# Designing a nanobody against a plasmid stabilization system protein

The target is a plasmid stabilization system protein from Cyanophyceae, or possibly one domain of it.

Target sequence: MAFRVEISPSALTDAEEAFLYMQKDSSLNAEEWYNGLVNAILSLENLPNRCPLASESEEIGREIRQLIYKRYRILFSVSEEIVQVLRIRHTARDWLSSDEL

Starting nanobody, numbered sequentially along the chain: EVQLVESGGGLVQPGGSLRLSCAASGRIFRLFATAWYRQAPGKGRELVAGISRNGNTDYADSVKGRFTISRDNAKNTLYLQMNSLRPEDTAVYYCVADRGGRITIDDTDPDGLDYWGQGTLVTVSS

The predicted pose of the binder on its target:
């Protein structure tokens, strides 16, 4: 069963900021990372529940899942036939709080 | 932030052709469904043609066989080839993008679409 993947404004901003950060070191690497990020996000159209719950889920009170891509966490929720990508956050950063969603 | 800039509008005689282009900013153009809407004077916005992130197209009945939507993900550009133009095609044409990945004739409320261009005027008259 294919899910509809929707990208939040916050997640779009997160992705752009990560790209610009990497671009400072290498435009080629940033482009390759970005293309792979898009592919990872689109993979959530299939079997998004295969991804484990993020550690923040219990404290925030929401079922938030994560997919790891190249040191970034793609944080998303699943509702009926929709995947909502909420944030894209570097693995070295602290866990999300509810006001960051 | 996504910005959309249309070009290619102008004055053309009935039966003529125009090609509209829409340059999109941002590197995640592939994640969006994109579409052309138009608004004639005194009328509401109507979907002309849509193309999903996966390349599936949908057209308003009034333009089928005459208009072709396409996109080039490498150039972040959406196109509308308009052939056999008629005076009733006169409108401001808007490039639109949606985070949900699809825009269809039957299901899409224009008020719910995420990003709109400024529009390009197409005038079809003798």

All structures and outcomes here are model predictions, so experiments might show something different.

1. What does Leu31Asn do in the binder's first recognition loop, CDR1? The starting nanobody cannot be placed reliably on the target, so Leu31 has no assigned contacts. The mutant ranks worse. Its placement is also uncertain, leaving no contacts to explain the result. The parent sequence, meaning the best design so far, changes only when a mutant outperforms it.

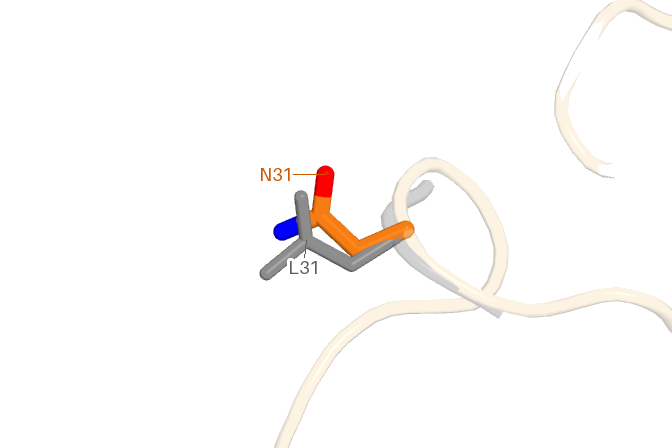
Leu31Asn with the old binder laid onto the new pose, the old side chain gray and the new one orange; target residues, blue in close-ups, are too distant to appear here. Here and below, any dashes link polar atoms that lie close in one sampled model; the text follows the consensus of the predictions, so the two can differ.

2. How does the neighboring mutation Arg30Gln fare? Arg30 likewise has no reliable contacts. This mutant outperforms the start by a wide margin in silico and becomes the parent sequence. A defined complex emerges, with Gln30 resting against target Tyr34 and Val38 and hydrogen bonding to Asn35. A neutral amide plausibly suits this partly hydrophobic helix face better than a long, charged side chain.

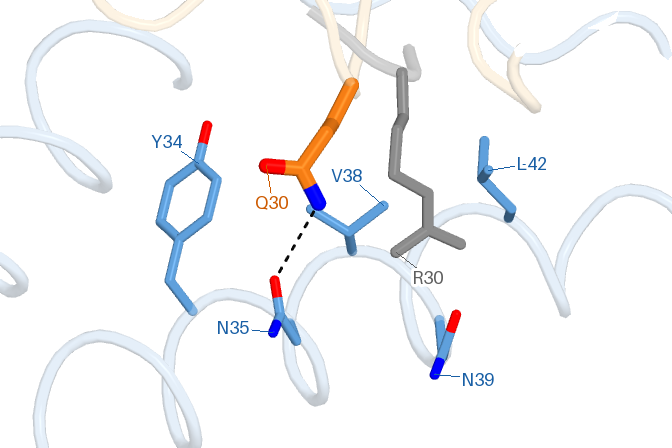
Arg30Gln beside target Tyr34, Asn35, Val38, Asn39 and Leu42.

3. What happens with Arg27Trp in CDR1? Arg27 lies against target Phe19, forms a salt bridge with Glu31 and makes a backbone hydrogen bond to Tyr34. The mutant ranks far worse. It has no dependable placement, which suggests that an aromatic ring cannot replace arginine's pairing of a flexible hydrocarbon stem with a positive tip.

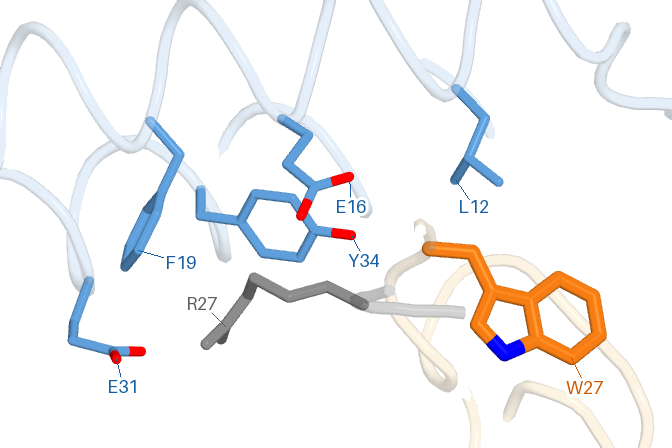
Arg27Trp laid onto the earlier design's pose, near target Phe19, Glu31 and Tyr34.

4. How does a shorter side chain, Leu31Val, compare? In the parent sequence, Leu31 nestles among target Ile7, Val38 and Ile41. Valine underperforms badly in silico. The complex is no longer well defined, perhaps because valine, which branches close to the backbone, cannot reach far enough into this hydrophobic patch.

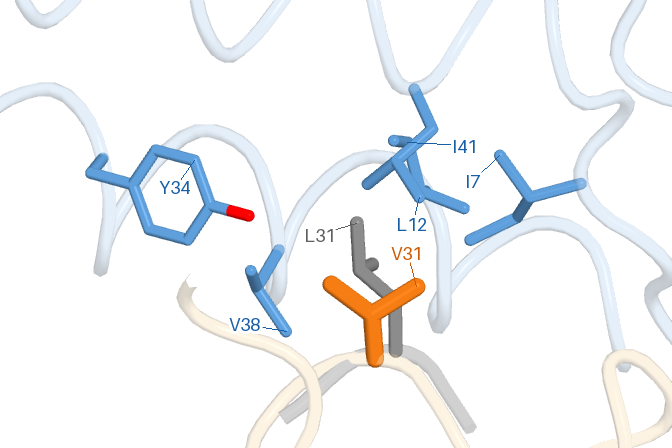
Leu31Val with target Ile7, Leu12, Tyr34, Val38 and Ile41.

5. And a larger one, Leu31Trp? This replaces the same leucine against target Ile7, Val38 and Ile41. The mutant ranks worse. Trp31 keeps those partners, adds Leu12 and Tyr34, and hydrogen bonds to Tyr34. Binder Arg99 gains contact with target Glu6, while binder Arg27 trades its backbone hydrogen bond to Tyr34 for packing. The bulky ring may shift the loop enough to offset its extra contacts.

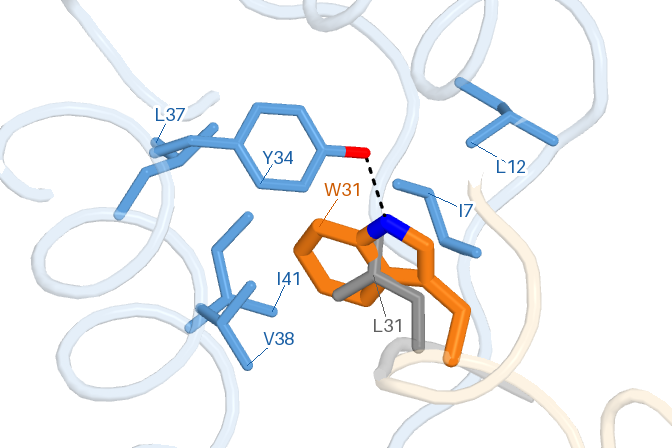
Leu31Trp among target Ile7, Leu12, Tyr34, Val38 and Ile41.

6. What comes of combining Leu31Ile and Arg53Lys? Leu31 occupies the hydrophobic patch, while Arg53 in CDR2 touches target Val5 and Leu42, hydrogen bonds to the Val5 backbone and forms a salt bridge with Glu45. The pair ranks far worse than the parent sequence. No reliable complex is predicted. Altered branching or the loss of arginine's broad hydrogen-bonding head could be responsible, but the two effects cannot be separated.

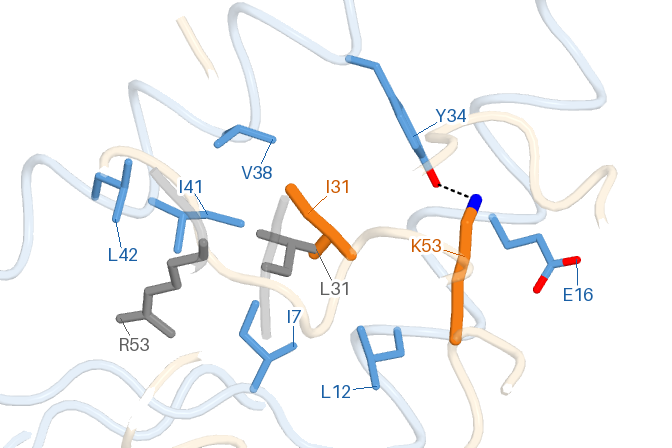
Leu31Ile and Arg53Lys with target residues including Ile7, Val38, Ile41 and Leu42.

7. What about Leu31Tyr together with Arg99Asp? Both original residues touch target Ile7, and Arg99 in CDR3 also joins it through a backbone-to-backbone hydrogen bond. In silico, this mutant underperforms heavily. Its position on the target becomes uncertain. Tyrosine may crowd the patch, and aspartate may be repelled by nearby target Glu6, though neither is tested alone.

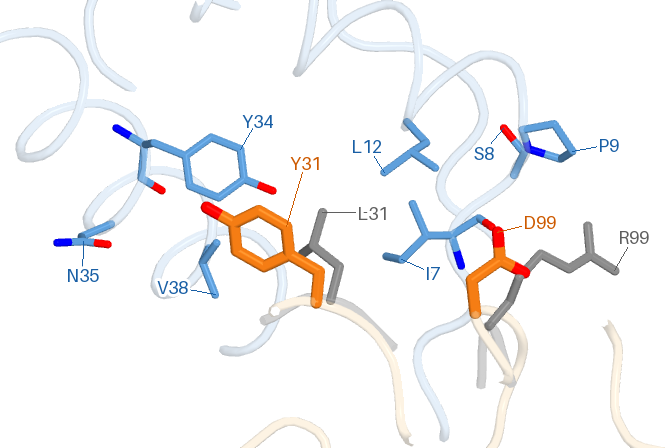
Leu31Tyr and Arg99Asp laid onto the earlier design's pose, near target Ile7, Pro9, Leu12 and Tyr34.

8. Does Tyr115Ile in CDR3 make a difference? Tyr115 only grazes target Pro9. The mutant ranks worse. Ile115 makes no lasting contact with the target, although binder Arg27 gains packing against target Tyr34. These small changes do not readily explain the decline.

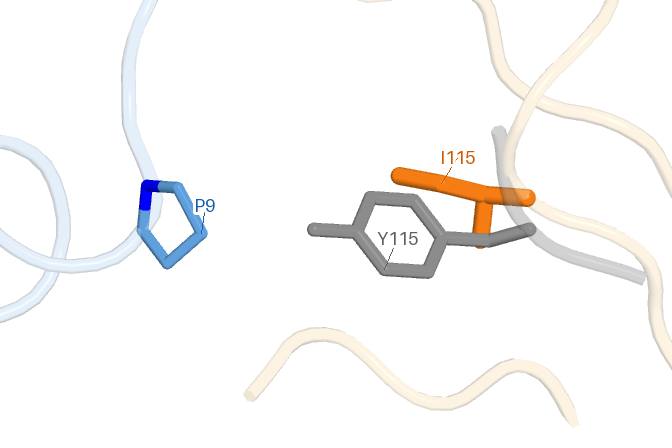
Tyr115Ile near target Pro9.

9. Where does Leu31Phe land? It puts a purely hydrophobic ring where leucine meets target Ile7, Val38 and Ile41. It underperforms the parent sequence in silico. Phe31 additionally reaches Leu12 and Tyr34, binder Arg27 and Arg99 gain contacts, and binder Arg102 parts from target Arg4. As with tryptophan, touching more of the target does not improve the ranking, suggesting that leucine's shape fits better.

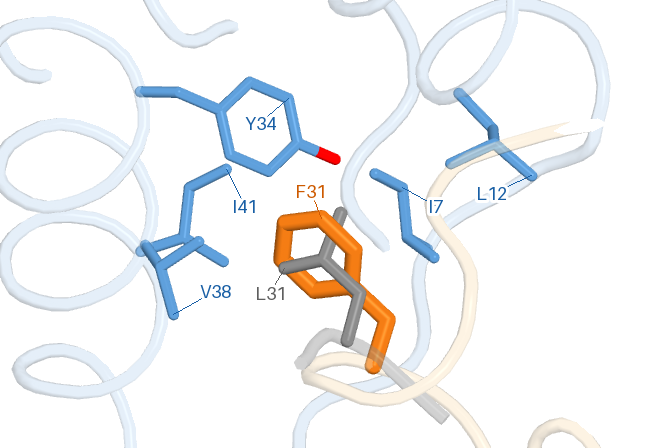
Leu31Phe among target Ile7, Leu12, Tyr34, Val38 and Ile41.

10. What is the effect of Ile28Thr in CDR1? Ile28 makes only glancing contact with target Leu12. The mutant ranks worse. Thr28 actually settles against Leu12, so lost contact is not the explanation. A polar hydroxyl may be less welcome beside that leucine.

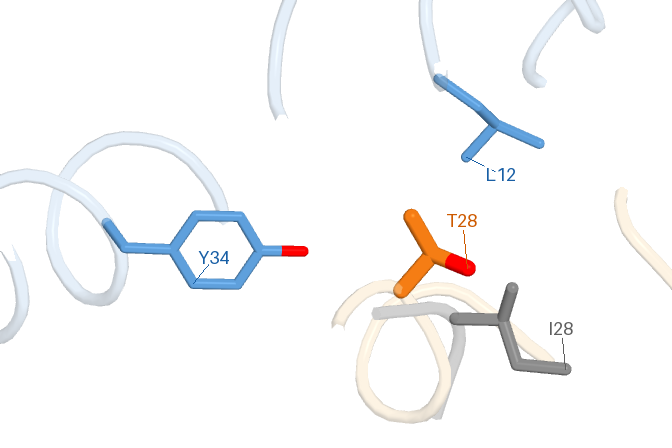
Ile28Thr with target Leu12 and Tyr34.

11. What if Gln30Asn shortens the binder's amide side chain by one carbon? Gln30 contacts target Tyr34 and Val38 while hydrogen bonding to Asn35. The result ranks far worse. The nanobody loses its defined placement, so glutamine's length probably matters for lying along the helix and reaching its polar partner at once.

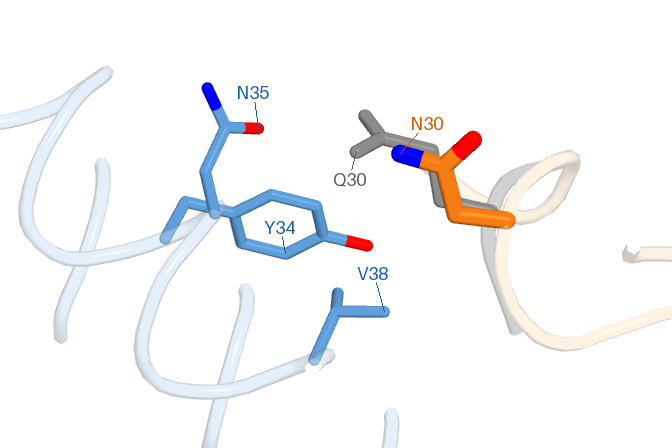
Gln30Asn beside target Tyr34, Asn35 and Val38.

12. How does a polar ring do there, in Gln30His? The glutamine's partners are again target Tyr34, Asn35 and Val38. Histidine underperforms in silico. Of those contacts it keeps only Val38, while elsewhere binder Arg99 gains packing with target Glu6 and binder Arg102 loses it with target Arg4. The rigid ring seems unable to reproduce glutamine's geometry.

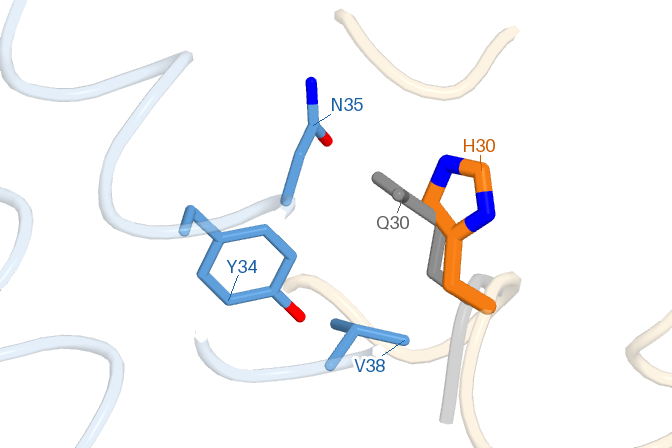
Gln30His beside target Tyr34, Asn35 and Val38.

13. What follows from Asn54Arg in CDR2? Asn54 just brushes target Leu42. The mutant ranks better, and Arg54 joins Gln30 in the parent sequence. The arginine lies against Leu42 and forms a salt bridge with target Glu45, while binder Arg27 gains packing with target Tyr34. A long stem ending in a positive charge appears well matched to a leucine with an acid beside it.

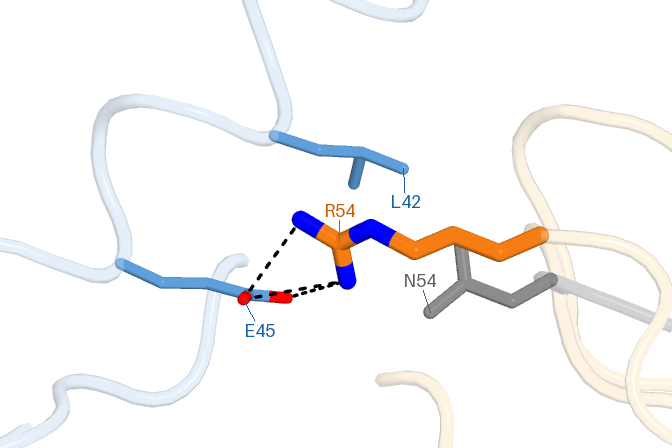
Asn54Arg with target Leu42 and Glu45.

14. How do Phe29Ile and Phe32Leu fare together in CDR1? Phe29 has no persistent target contact, whereas Phe32 touches target Ile7 and Leu12. The double mutant outperforms the parent sequence in silico, and both mutations are kept. Ile29 still lacks a steady partner, and Leu32 retains only Leu12. The gains lie elsewhere: binder Arg27 makes a backbone hydrogen bond to target Glu16, binder Leu31 reaches Leu12, and binder Arg54 hydrogen bonds to the backbone of target Leu42. Smaller side chains may let the loops settle, but neither mutation can be credited alone.

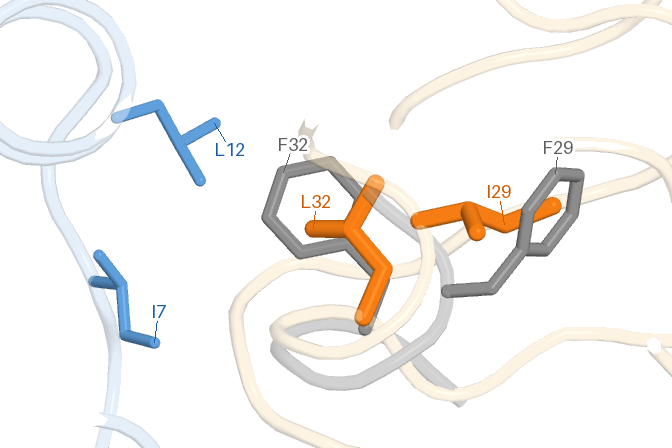
Phe29Ile and Phe32Leu with target Ile7 and Leu12.

15. What happens when Arg27His accompanies Arg99Lys? Arg27 now engages target Glu16, Phe19, Glu31 and Tyr34. Arg99 forms a salt bridge with target Glu6, hydrogen bonds to the Ile7 backbone and lies along Ile7, Pro9 and Leu12. This mutant ranks far worse. His27 keeps Phe19 and Tyr34 but loses both glutamates, and Lys99 retains only the backbone-to-backbone bond with Ile7. Either set of losses could account for the drop, and positive charge alone apparently does not preserve Arg99's contacts in this mutant.

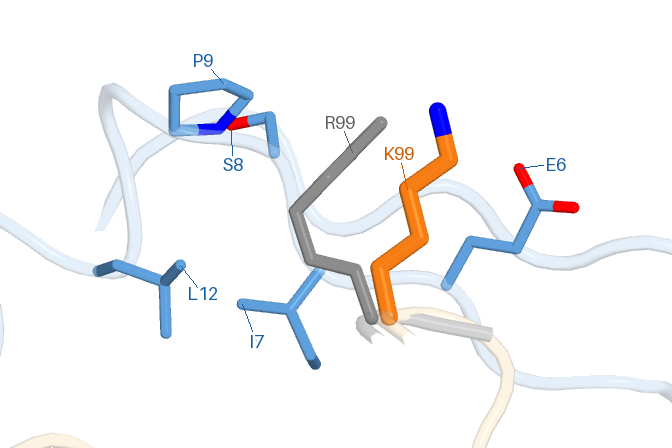
Arg99Lys with target Glu6, Ile7, Ser8, Pro9 and Leu12.

16. How does Arg53Ile with Arg102Glu compare? Arg53 currently touches target Leu42 and hydrogen bonds to the Val5 backbone, while Arg102 in CDR3 rests against target Arg4 despite their like charges. The mutant underperforms by a large margin in silico. Ile53 keeps Leu42 but cannot make the hydrogen bond, Glu102 finds no stable partner, and binder Arg99 loses its salt bridge with target Glu6. Reversing the charge thus yields no new ion pair, although either mutation might cause the decline.

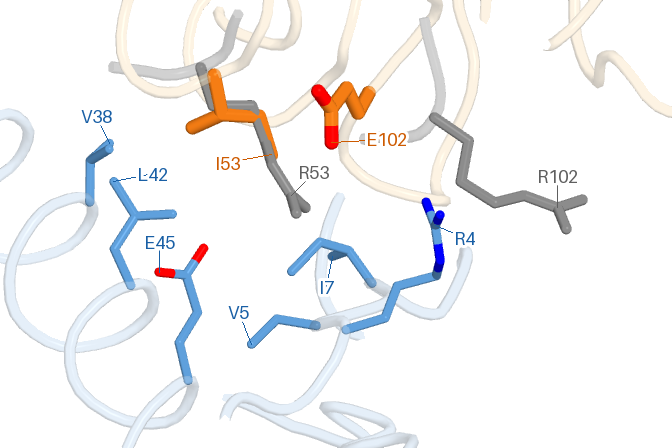
Arg53Ile and Arg102Glu with target residues including Arg4, Val5, Leu42 and Glu45.

17. What does the reversion Arg54Asn do now that CDR1 has changed? Arg54 lies against target Leu42, hydrogen bonds to its backbone and pairs with Glu45. The mutant ranks worse. Asn54 is left with only a faint touch on Leu42, supporting the idea that arginine's reach and charge help in both backgrounds.

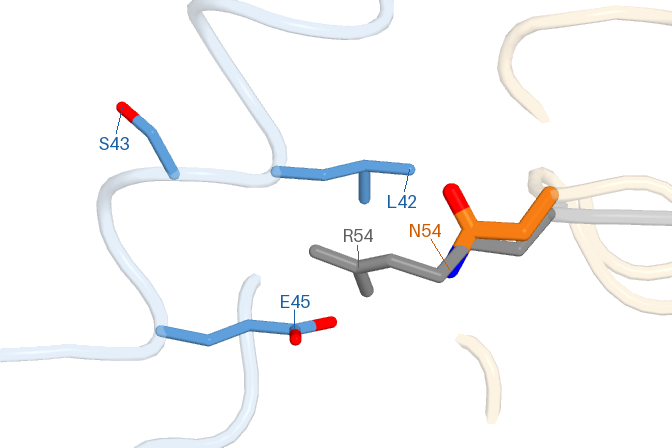
Arg54Asn near target Leu42, Ser43 and Glu45.

18. How does Arg27Leu fare? Arg27 contacts target Phe19 and Tyr34, makes backbone hydrogen bonds to Glu16 and Tyr34, and pairs with Glu31. Leucine ranks far worse. As with tryptophan here, the complex cannot be modelled with confidence, suggesting that hydrophobic contact is insufficient without the charged tip.

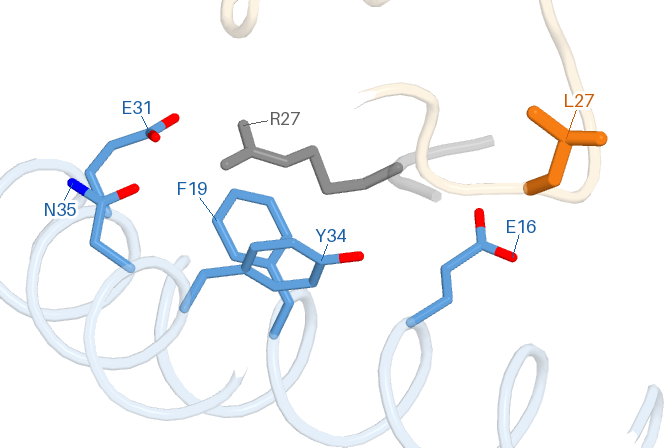
Arg27Leu laid onto the earlier design's pose, near target Glu16, Phe19, Glu31 and Tyr34.

The best design overall is mutant 14, which carries Phe29Ile, Arg30Gln, Phe32Leu and Asn54Arg. It ranks far better than the start and has a confidently predicted interface.

Final sequence: EVQLVESGGGLVQPGGSLRLSCAASGRIIQLLATAWYRQAPGKGRELVAGISRRGNTDYADSVKGRFTISRDNAKNTLYLQMNSLRPEDTAVYYCVADRGGRITIDDTDPDGLDYWGQGTLVTVSS

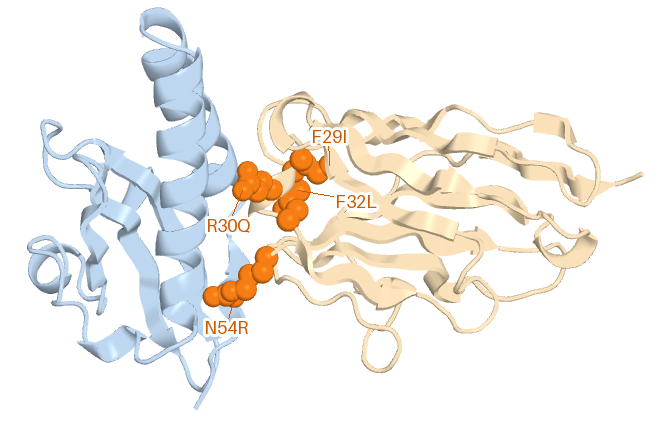
The final complex, with the target pale blue, the binder pale orange and side chains that differ from the start shown as orange spheres.

Against this target, the predictions favor a closely fitted CDR1 over the hydrophobic surface formed by target Leu12, Tyr34 and Val38. Binder position 30 does best with glutamine, which lies along that surface and reaches target Asn35, while arginine, asparagine and histidine all rank lower. Position 31 favors leucine over both smaller and aromatic replacements. Isoleucine is preferred to threonine at 28, and Ile29 with Leu32 is preferred, as a pair, to two phenylalanines.

Around that center, the predictions favor arginines that combine packing with polar bonds. Binder Arg27 pairs with target Glu31, Arg54 with target Glu45 and Arg99 with target Glu6, while Arg53 and Arg99 hold the backbone of the target strand at Val5 and Ile7. Single mutations support Arg27 and Arg54 directly, whereas the case for Arg53 and Arg99 rests on their contacts and on double mutants.

The predictions disfavor giving up those salt bridges, shortening the side chains at binder positions 30 and 31, and adding bulk at 31 simply to make more contacts. They also suggest care with lightly engaged binder residues such as Tyr115, which can matter more than their contacts imply.